# Substitutions in a minibinder against Colwelliaceae Skp

The binder covered a helical surface of the outer membrane chaperone Skp (OmpH) from Colwelliaceae, where aliphatic side chains lie among glutamines and charged residues. Two helices of the 70-residue minibinder faced this surface. All structures and binding outcomes were computational predictions, and none came from an assay.

Target sequence: MNKLIKSIAFTAAASSMLFAGNSLAADQKIGIVNVQQVISQLPQMADVQQTISTEFKEQIDGLKKLEGDIKYKIEKRQRDEAILSKKEIEALEAEINTLRQEYAGKAQPLQQALKRREQEEQQKILQLVKEAVDNVAEKEGYDLVIQQSAVAFSKPDHDISSMVVELASKTK

Starting binder sequence: SREERLAGQFYLATQALNALEDALDVLEELAYQLGGEERDDALDDVYEAKEEVTAAYIAVQIAYNDAIEQ

Predicted structure:
Amino acid sequence: MNKLIKSIAFTAAASSMLFAGNSLAADQKIGIVNVQQVISQLPQMADVQQTISTEFKEQIDGLKKLEGDIKYKIEKRQRDEAILSKKEIEALEAEINTLRQEYAGKAQPLQQALKRREQEEQQKILQLVKEAVDNVAEKEGYDLVIQQSAVAFSKPDHDISSMVVELASKTK
Amino acid sequence: SREERLAGQFYLATQALNALEDALDVLEELAYQLGGEERDDALDDVYEAKEEVTAAYIAVQIAYNDAIEQ
Repeated sequence: MNKLIKSIAFTAAASSMLFAGNSLAADQKIGIVNVQQVISQLPQMADVQQTISTEFKEQIDGLKKLEGDIKYKIEKRQRDEAILSKKEIEALEAEINTLRQEYAGKAQPLQQALKRREQEEQQKILQLVKEAVDNVAEKEGYDLVIQQSAVAFSKPDHDISSMVVELASKTK
Repeated sequence: SREERLAGQFYLATQALNALEDALDVLEELAYQLGGEERDDALDDVYEAKEEVTAAYIAVQIAYNDAIEQ
């Protein structure tokens, strides 16, 4: 773990020093893009999320109702504690536990299904972003574009994310 | 638009939850390096945290659905 992390950091630092030297001598133009921020700003994400929301609406609504039922019973126990018998409190707690087990059994597979569908749609969006990055780089004369998470430091004028959002937003 | 902004916020929230799930997967793997009661206790804590991440994921989805239906 530590060896790998140090190796990655060393490689990034060495690459930065080489590019700095080349920029002084060779008119190299380097861009930086934050792909996650680009994706979050694309109008296509609204269409993707609406599709997935509709696909899973019945299951999501079922869990919302179940969560509401659990919350109601917890509040009833708390509100009525002074007037319920110990047996009634124990029965209410048993009901709450049964509902929580049902929630967990339904929520985990639903979350996995939602995640899979979101990842499938996000792959299509990533291809649009990749094409937009390529087109911005060609049009604006960038020689290299680096993902922001791999950059230890840059001046703000290297960031092409806004241009990528603008172009990708127009692409189908 | 409001729908575009909500979808972007939902995307960022789920990416944060996915990162938490990935971190819990690492902790689960490390927990198996322990033995006996320490391993069992660590795994119980990891699985409880995973259930909380799942519930948060569903809650964020419900909040998104409620917001777009307004």

Each mutant was made from and compared with the working design, the best at that point. All substitutions were in the binder.

## The helix 2 face and position 11

When Tyr57→Trp/Glu69→Gln was introduced, the predicted complex was about as tight as before. Trp57 lay against target Gln111 and Lys115 but lacked the tyrosine's hydrogen bond to Glu118, and Gln69 gave up the salt bridge to target Lys57. Neither polar link seemed essential, and the starting sequence remained the working design.

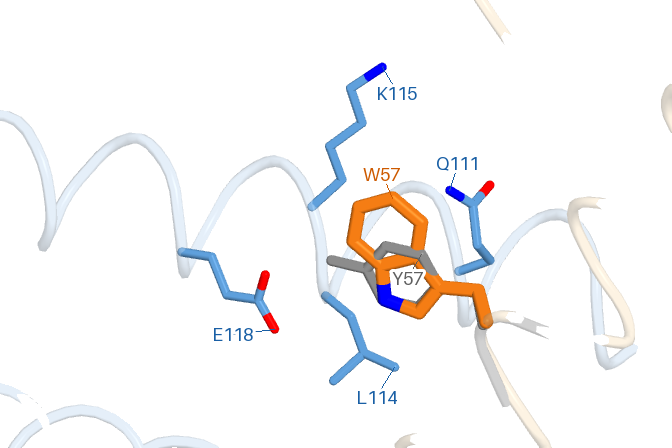
Tyr57→Trp beside target Gln111, Lys115 and Glu118, with the old side chain gray, the new one orange and target residues blue. The close-ups each come from a single predicted structure, whose polar contacts are dashed; a bond that most other predictions lack is treated as absent in the text.

Taken as a set, Tyr11→His/Ile58→Leu/Ile62→Leu appeared to disfavor predicted binding strongly. Tyr11 had contacted target Gln36, Ile39, Ser40, Met45 and Gln122, while the isoleucines covered target Leu63, Lys64, Leu110 and Gln111. The mutant could not be placed reliably, so its contacts offered no explanation.

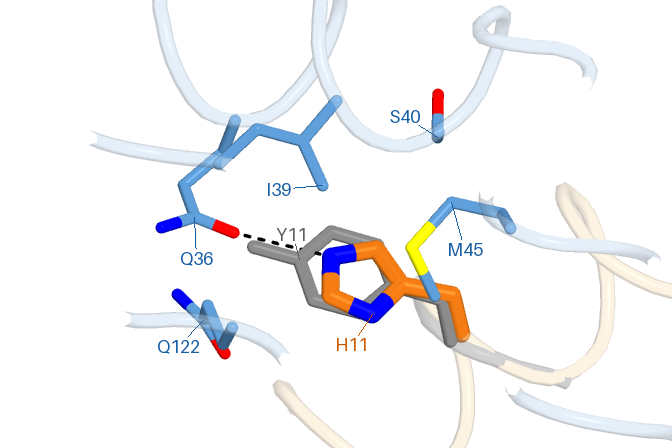
Tyr11→His among target Gln36, Ile39, Ser40, Met45 and Gln122.

As for Glu3→Ile/Gln61→Phe, the binder ended up with better predicted binding, and this became the working design. Gln61 had hydrogen-bonded to target Gln49 and touched Ile60 and Leu114. Phe61 lost that bond, kept the packing and also reached target Ile52 and Glu118. Because either residue at position 3 only grazed target Ala46, an aromatic ring filling this largely aliphatic patch was the likelier cause, although it was not tested alone.

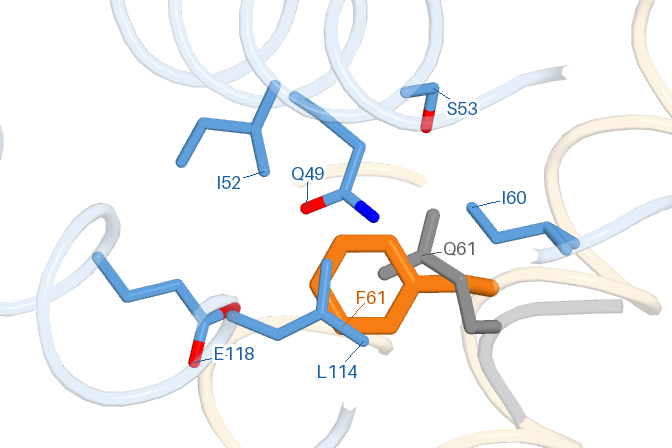
Gln61→Phe near target Gln49, Ile52, Ile60, Leu114 and Glu118.

Predicted binding after Tyr11→Gln/Glu21→Asp/Thr54→Val was much weaker. Of the tyrosine's partners, Gln11 retained only target Met45, and neighboring binder Leu12 lost its contacts. Asp21 still paired with target Lys115 and Val54 added target Gln108, which suggested that the missing ring mattered most.

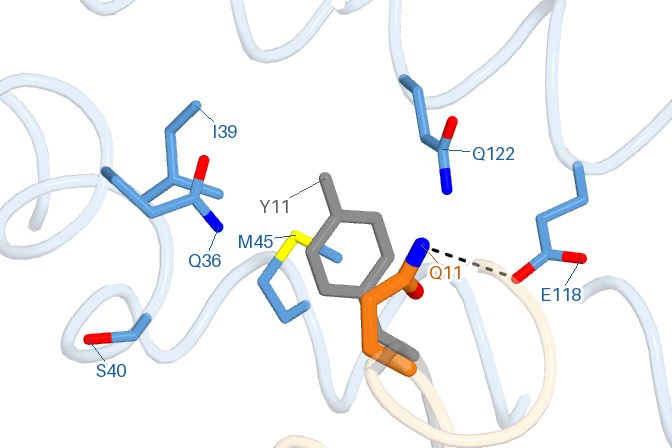
Tyr11→Gln with target Gln36, Ile39, Met45 and Gln122.

## Both helices along the target surface

According to the model, Phe10→Leu/Thr14→Leu/Thr54→Val likely enhanced binding, and all three were carried forward. Leu10 rested on target Gln49, whereas Phe10 had lacked a stable partner. Leu14 kept the contact with target Glu118, and Val54 those with target Ala107 and Gln111. Replacing the threonines may have avoided burying hydroxyls, but individual contributions were unresolved.

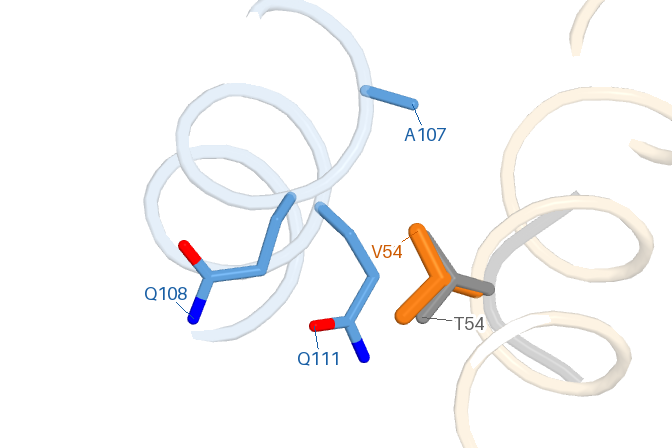
Thr54→Val beside target Ala107, Gln108 and Gln111.

When Gly8→Ile/Leu14→Lys/Ile62→Leu was introduced, the modelled complex was weaker. Ile8 reached target Ser40, Leu62 added target Ile60, and Lys14 formed a salt bridge to target Glu118 and a hydrogen bond to Gln49. However, binder Leu10 and Leu12 lost their packing. The new polar bonds may not have repaid the cost of stripping water from lysine.

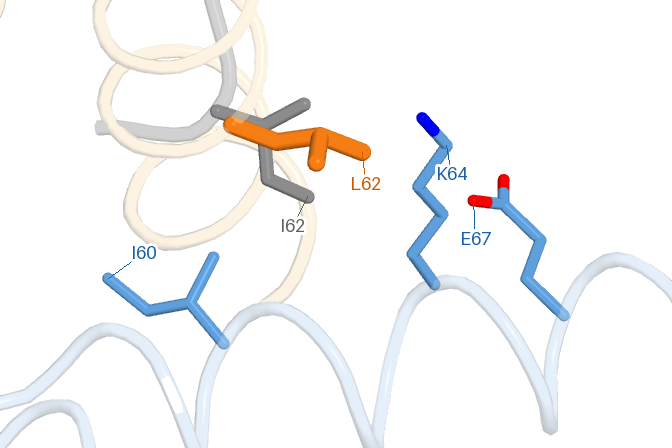
Ile62→Leu near target Ile60, Lys64 and Glu67.

Taken together, Ile58→Phe/Ile62→Asp/Asp66→Glu appeared highly unfavorable to computed binding, and no dependable pose emerged. Ile58 had sat against target Leu63 and Leu110, with the other two residues engaging target Lys64. Crowding by the ring or charge near a nonpolar patch were possible causes, but remained conjecture.

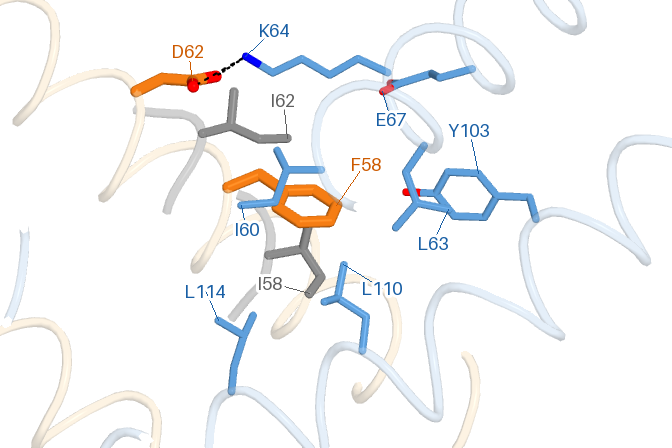
Ile58→Phe/Ile62→Asp with target Ile60, Leu63, Lys64 and Leu110.

As for Leu12→Gln/Glu21→Leu, the mutant was predicted to bind worse. Gln12 hydrogen-bonded to target Ser40 but left Gln36. Leu21 touched target Gln111 without the former hydrogen bond or the salt bridge to Lys115, and binder Glu4 and Ala7 also lost contacts. Removing the charge pair may have contributed.

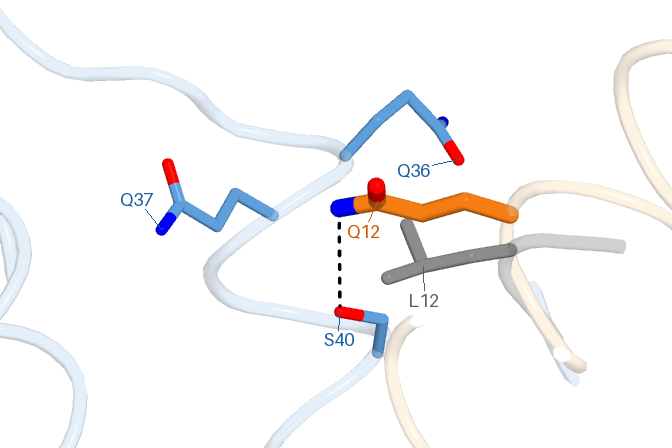
Leu12→Gln beside target Gln36, Gln37 and Ser40.

Computed binding after Tyr11→Leu/Ile62→Asp was far weaker. Both the ring against target Ile39 and Met45 and the aliphatic contact with target Lys64 were replaced. The binder's placement became too uncertain to separate their effects.

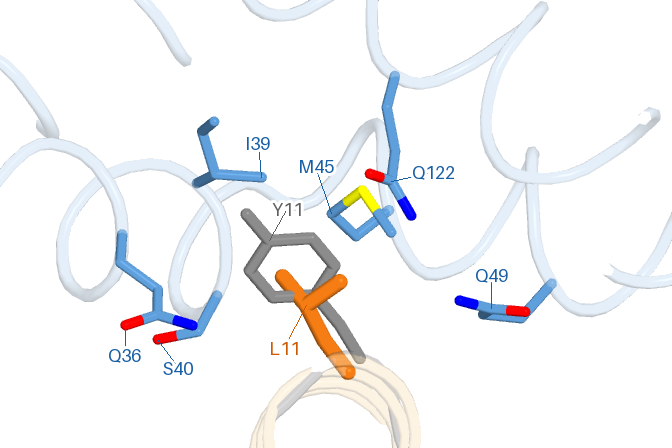
Tyr11→Leu, laid onto the earlier design's pose, with target Gln36, Ile39 and Met45.

## The surface around target Gln49 and Glu118

By the model's account, Leu10→Tyr/Glu21→Asp/Tyr57→His likely diminished binding. Tyr10 and His57 both gained hydrogen bonds to target Glu118, while Asp21 kept its salt bridge but lost its bond to target Gln111. Binder Val54, Ile58 and Phe61 parted from target Ala107, Leu110 and Glu118, respectively, and this rearranged packing perhaps outweighed the polar gains.

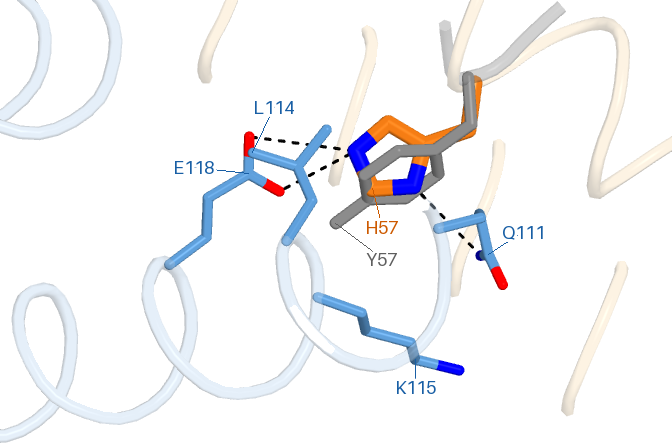
Tyr57→His near target Gln111, Leu114, Lys115 and Glu118.

When Ala7→Met/Glu21→Gln/Tyr57→Met was introduced, the predicted complex was much weaker. Met7 exchanged target Gln49 for Gln50, Gln21 reduced the salt bridge with target Lys115 to a hydrogen bond, and Met57 lost target Leu114 and Lys115. Binder Leu10 and Tyr11 also shed packing, suggesting disruption along both helices.

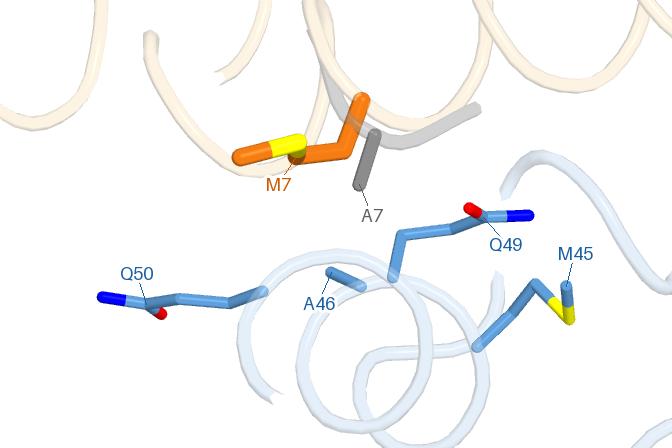
Ala7→Met beside target Met45, Ala46, Gln49 and Gln50.

As a pair, Tyr11→Asn/Ile62→Lys appeared to disfavor modelled binding greatly. Asn11, like glutamine before it, touched only target Met45. Lys62 gained a salt bridge to target Asp61, but binder Asp66 lost its own to target Lys64. A small amide seemed unable to cover the tyrosine's site.

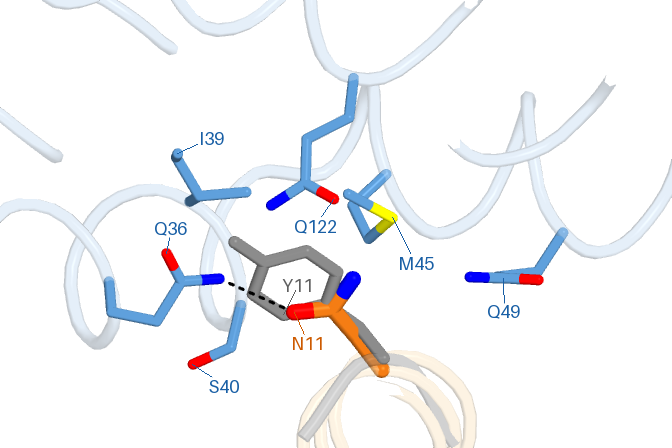
Tyr11→Asn among target Gln36, Ile39, Met45 and Gln122.

As for Leu10→Lys/Leu14→Thr, predicted binding ended up worse. Both residues preserved the leucines' contacts and added polar bonds, Lys10 to target Gln49 and Glu118, and Thr14 to the same glutamate. Binder Phe61, however, lost target Ile52. Nonpolar cover apparently suited the carbon stems of these target side chains better than bonding to their tips.

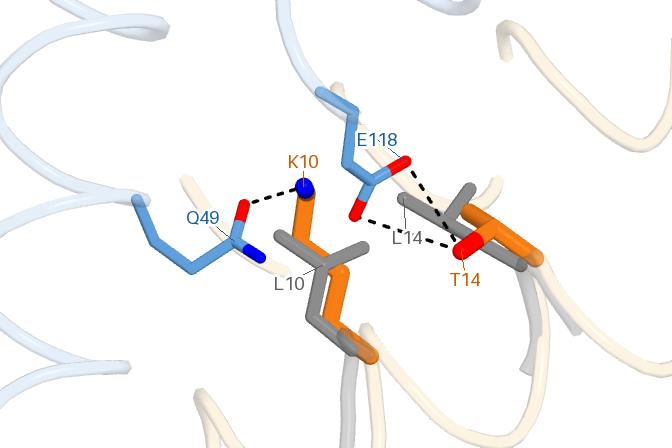
Leu10→Lys/Leu14→Thr with target Gln49 and Glu118.

Expected binding after Leu12→Phe/Tyr57→Phe was about the same, and the working design was retained. Phe12 added target Gln37, and Phe57 kept the tyrosine's contacts with target Gln111, Leu114 and Lys115. The hydroxyl at position 57 therefore seemed dispensable.

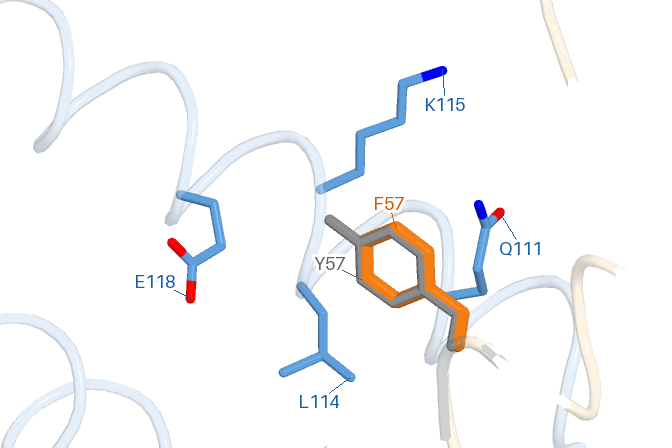
Tyr57→Phe beside target Gln111, Leu114, Lys115 and Glu118.

## The patches near target Pro43 and Ala107

From what the model indicated, Glu4→Tyr/Leu12→Ala likely had little effect on binding, and it was not adopted. Tyr4 kept target Pro43 and added Ala46, whereas Ala12 lost target Gln36 and Ser40. Either both positions were tolerant or the changes offset each other.

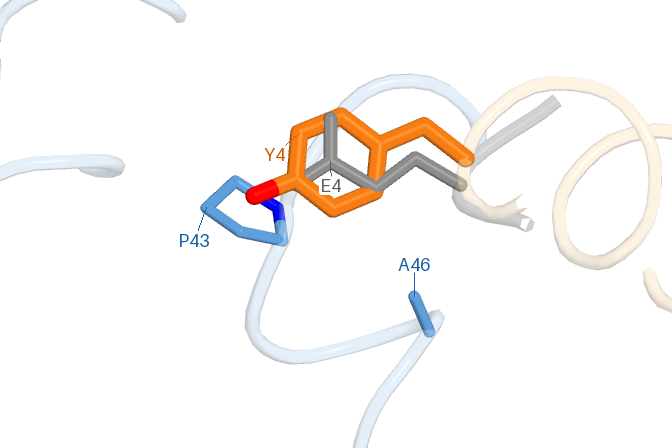
Glu4→Tyr near target Pro43 and Ala46.

When Glu4→Arg/Leu14→Asn/Ile62→Ala was introduced, the computed complex was weaker. Arg4 still touched target Pro43, and Asn14 added a hydrogen bond to target Glu118, but Ala62 scarcely reached target Lys64. Reduced nonpolar surface at positions 14 and 62 was a plausible cause.

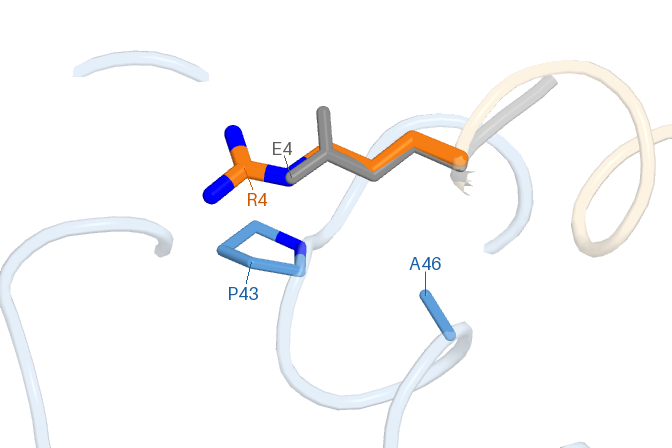
Glu4→Arg near target Pro43 and Ala46.

In combination, Tyr11→Glu/Val54→Leu/Asp66→Ser appeared to disfavor predicted binding. Glu11 hydrogen-bonded to target Gln122 but lost most of the ring's packing and approached target Glu118, probably repelling it. Leu54 added target Gln108, while Ser66 held target Lys64 by a hydrogen bond in place of a salt bridge.

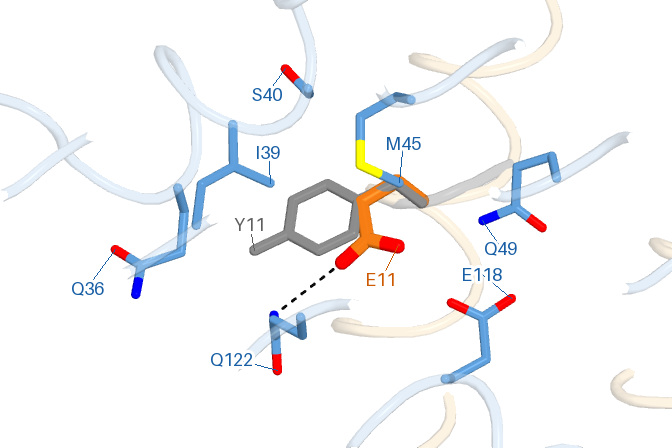
Tyr11→Glu with target Met45, Glu118 and Gln122.

As for Val54→Ala/Tyr57→Leu/Ile62→Val, the binder was expected to bind worse. Ala54 exchanged target Ala107 for Gln108, Leu57 lost target Lys115, and Val62 stayed on target Lys64. Binder Ile58 and Phe61 also lost contacts, suggesting that smaller side chains left helix 2 less well seated.

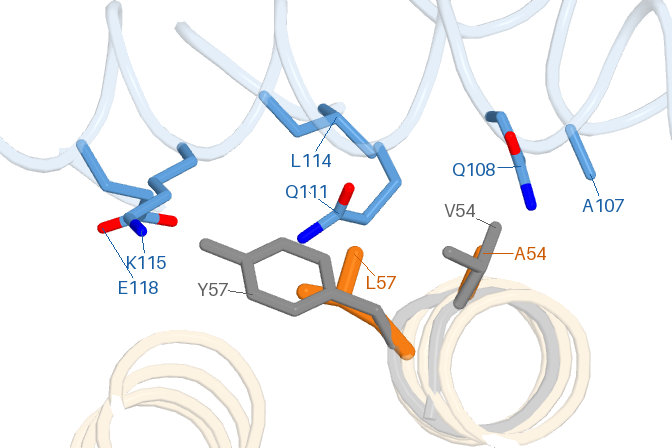
Val54→Ala/Tyr57→Leu beside target Ala107, Gln111, Leu114 and Lys115.

## The whole interface

The best design carried Glu3→Ile/Phe10→Leu/Thr14→Leu/Thr54→Val/Gln61→Phe. It was predicted to bind far better than the starting binder, with a confidently modelled interface.

Final binder sequence: SRIERLAGQLYLALQALNALEDALDVLEELAYQLGGEERDDALDDVYEAKEEVVAAYIAVFIAYNDAIEQ

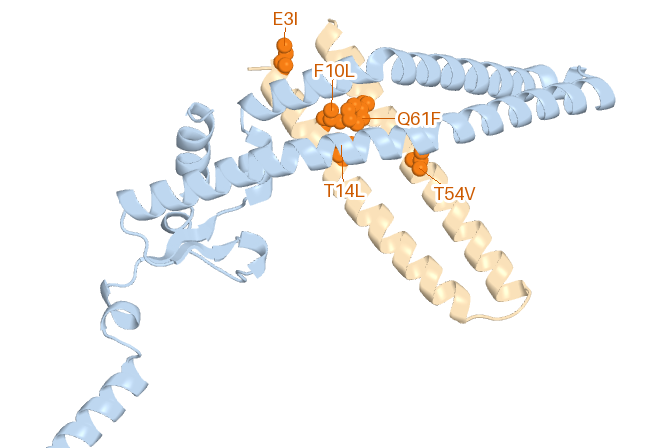
The final complex, with the target pale blue, the binder pale orange and side chains that differ from the start as orange spheres.

On helix 1, the predictions favored tyrosine at position 11, spanning the site around target Ile39 and Met45, leucines at 10 and 14 against target Gln49 and Glu118, and glutamate at 21, reaching target Gln111 and Lys115. On helix 2, they favored phenylalanine at 61 among target Ile52, Ile60 and Leu114, a large aromatic ring at 57, valine at 54 and isoleucines at 58 and 62. Binder positions 4, 12 and 69 seemed more permissive.

The predictions argued against replacing Tyr11, placing polar residues at 14 or charges at 62, and shrinking the helix 2 face. New hydrogen bonds and salt bridges repeatedly failed to compensate where packing was lost. Because every mutant combined substitutions, these preferences for individual positions remained inferences.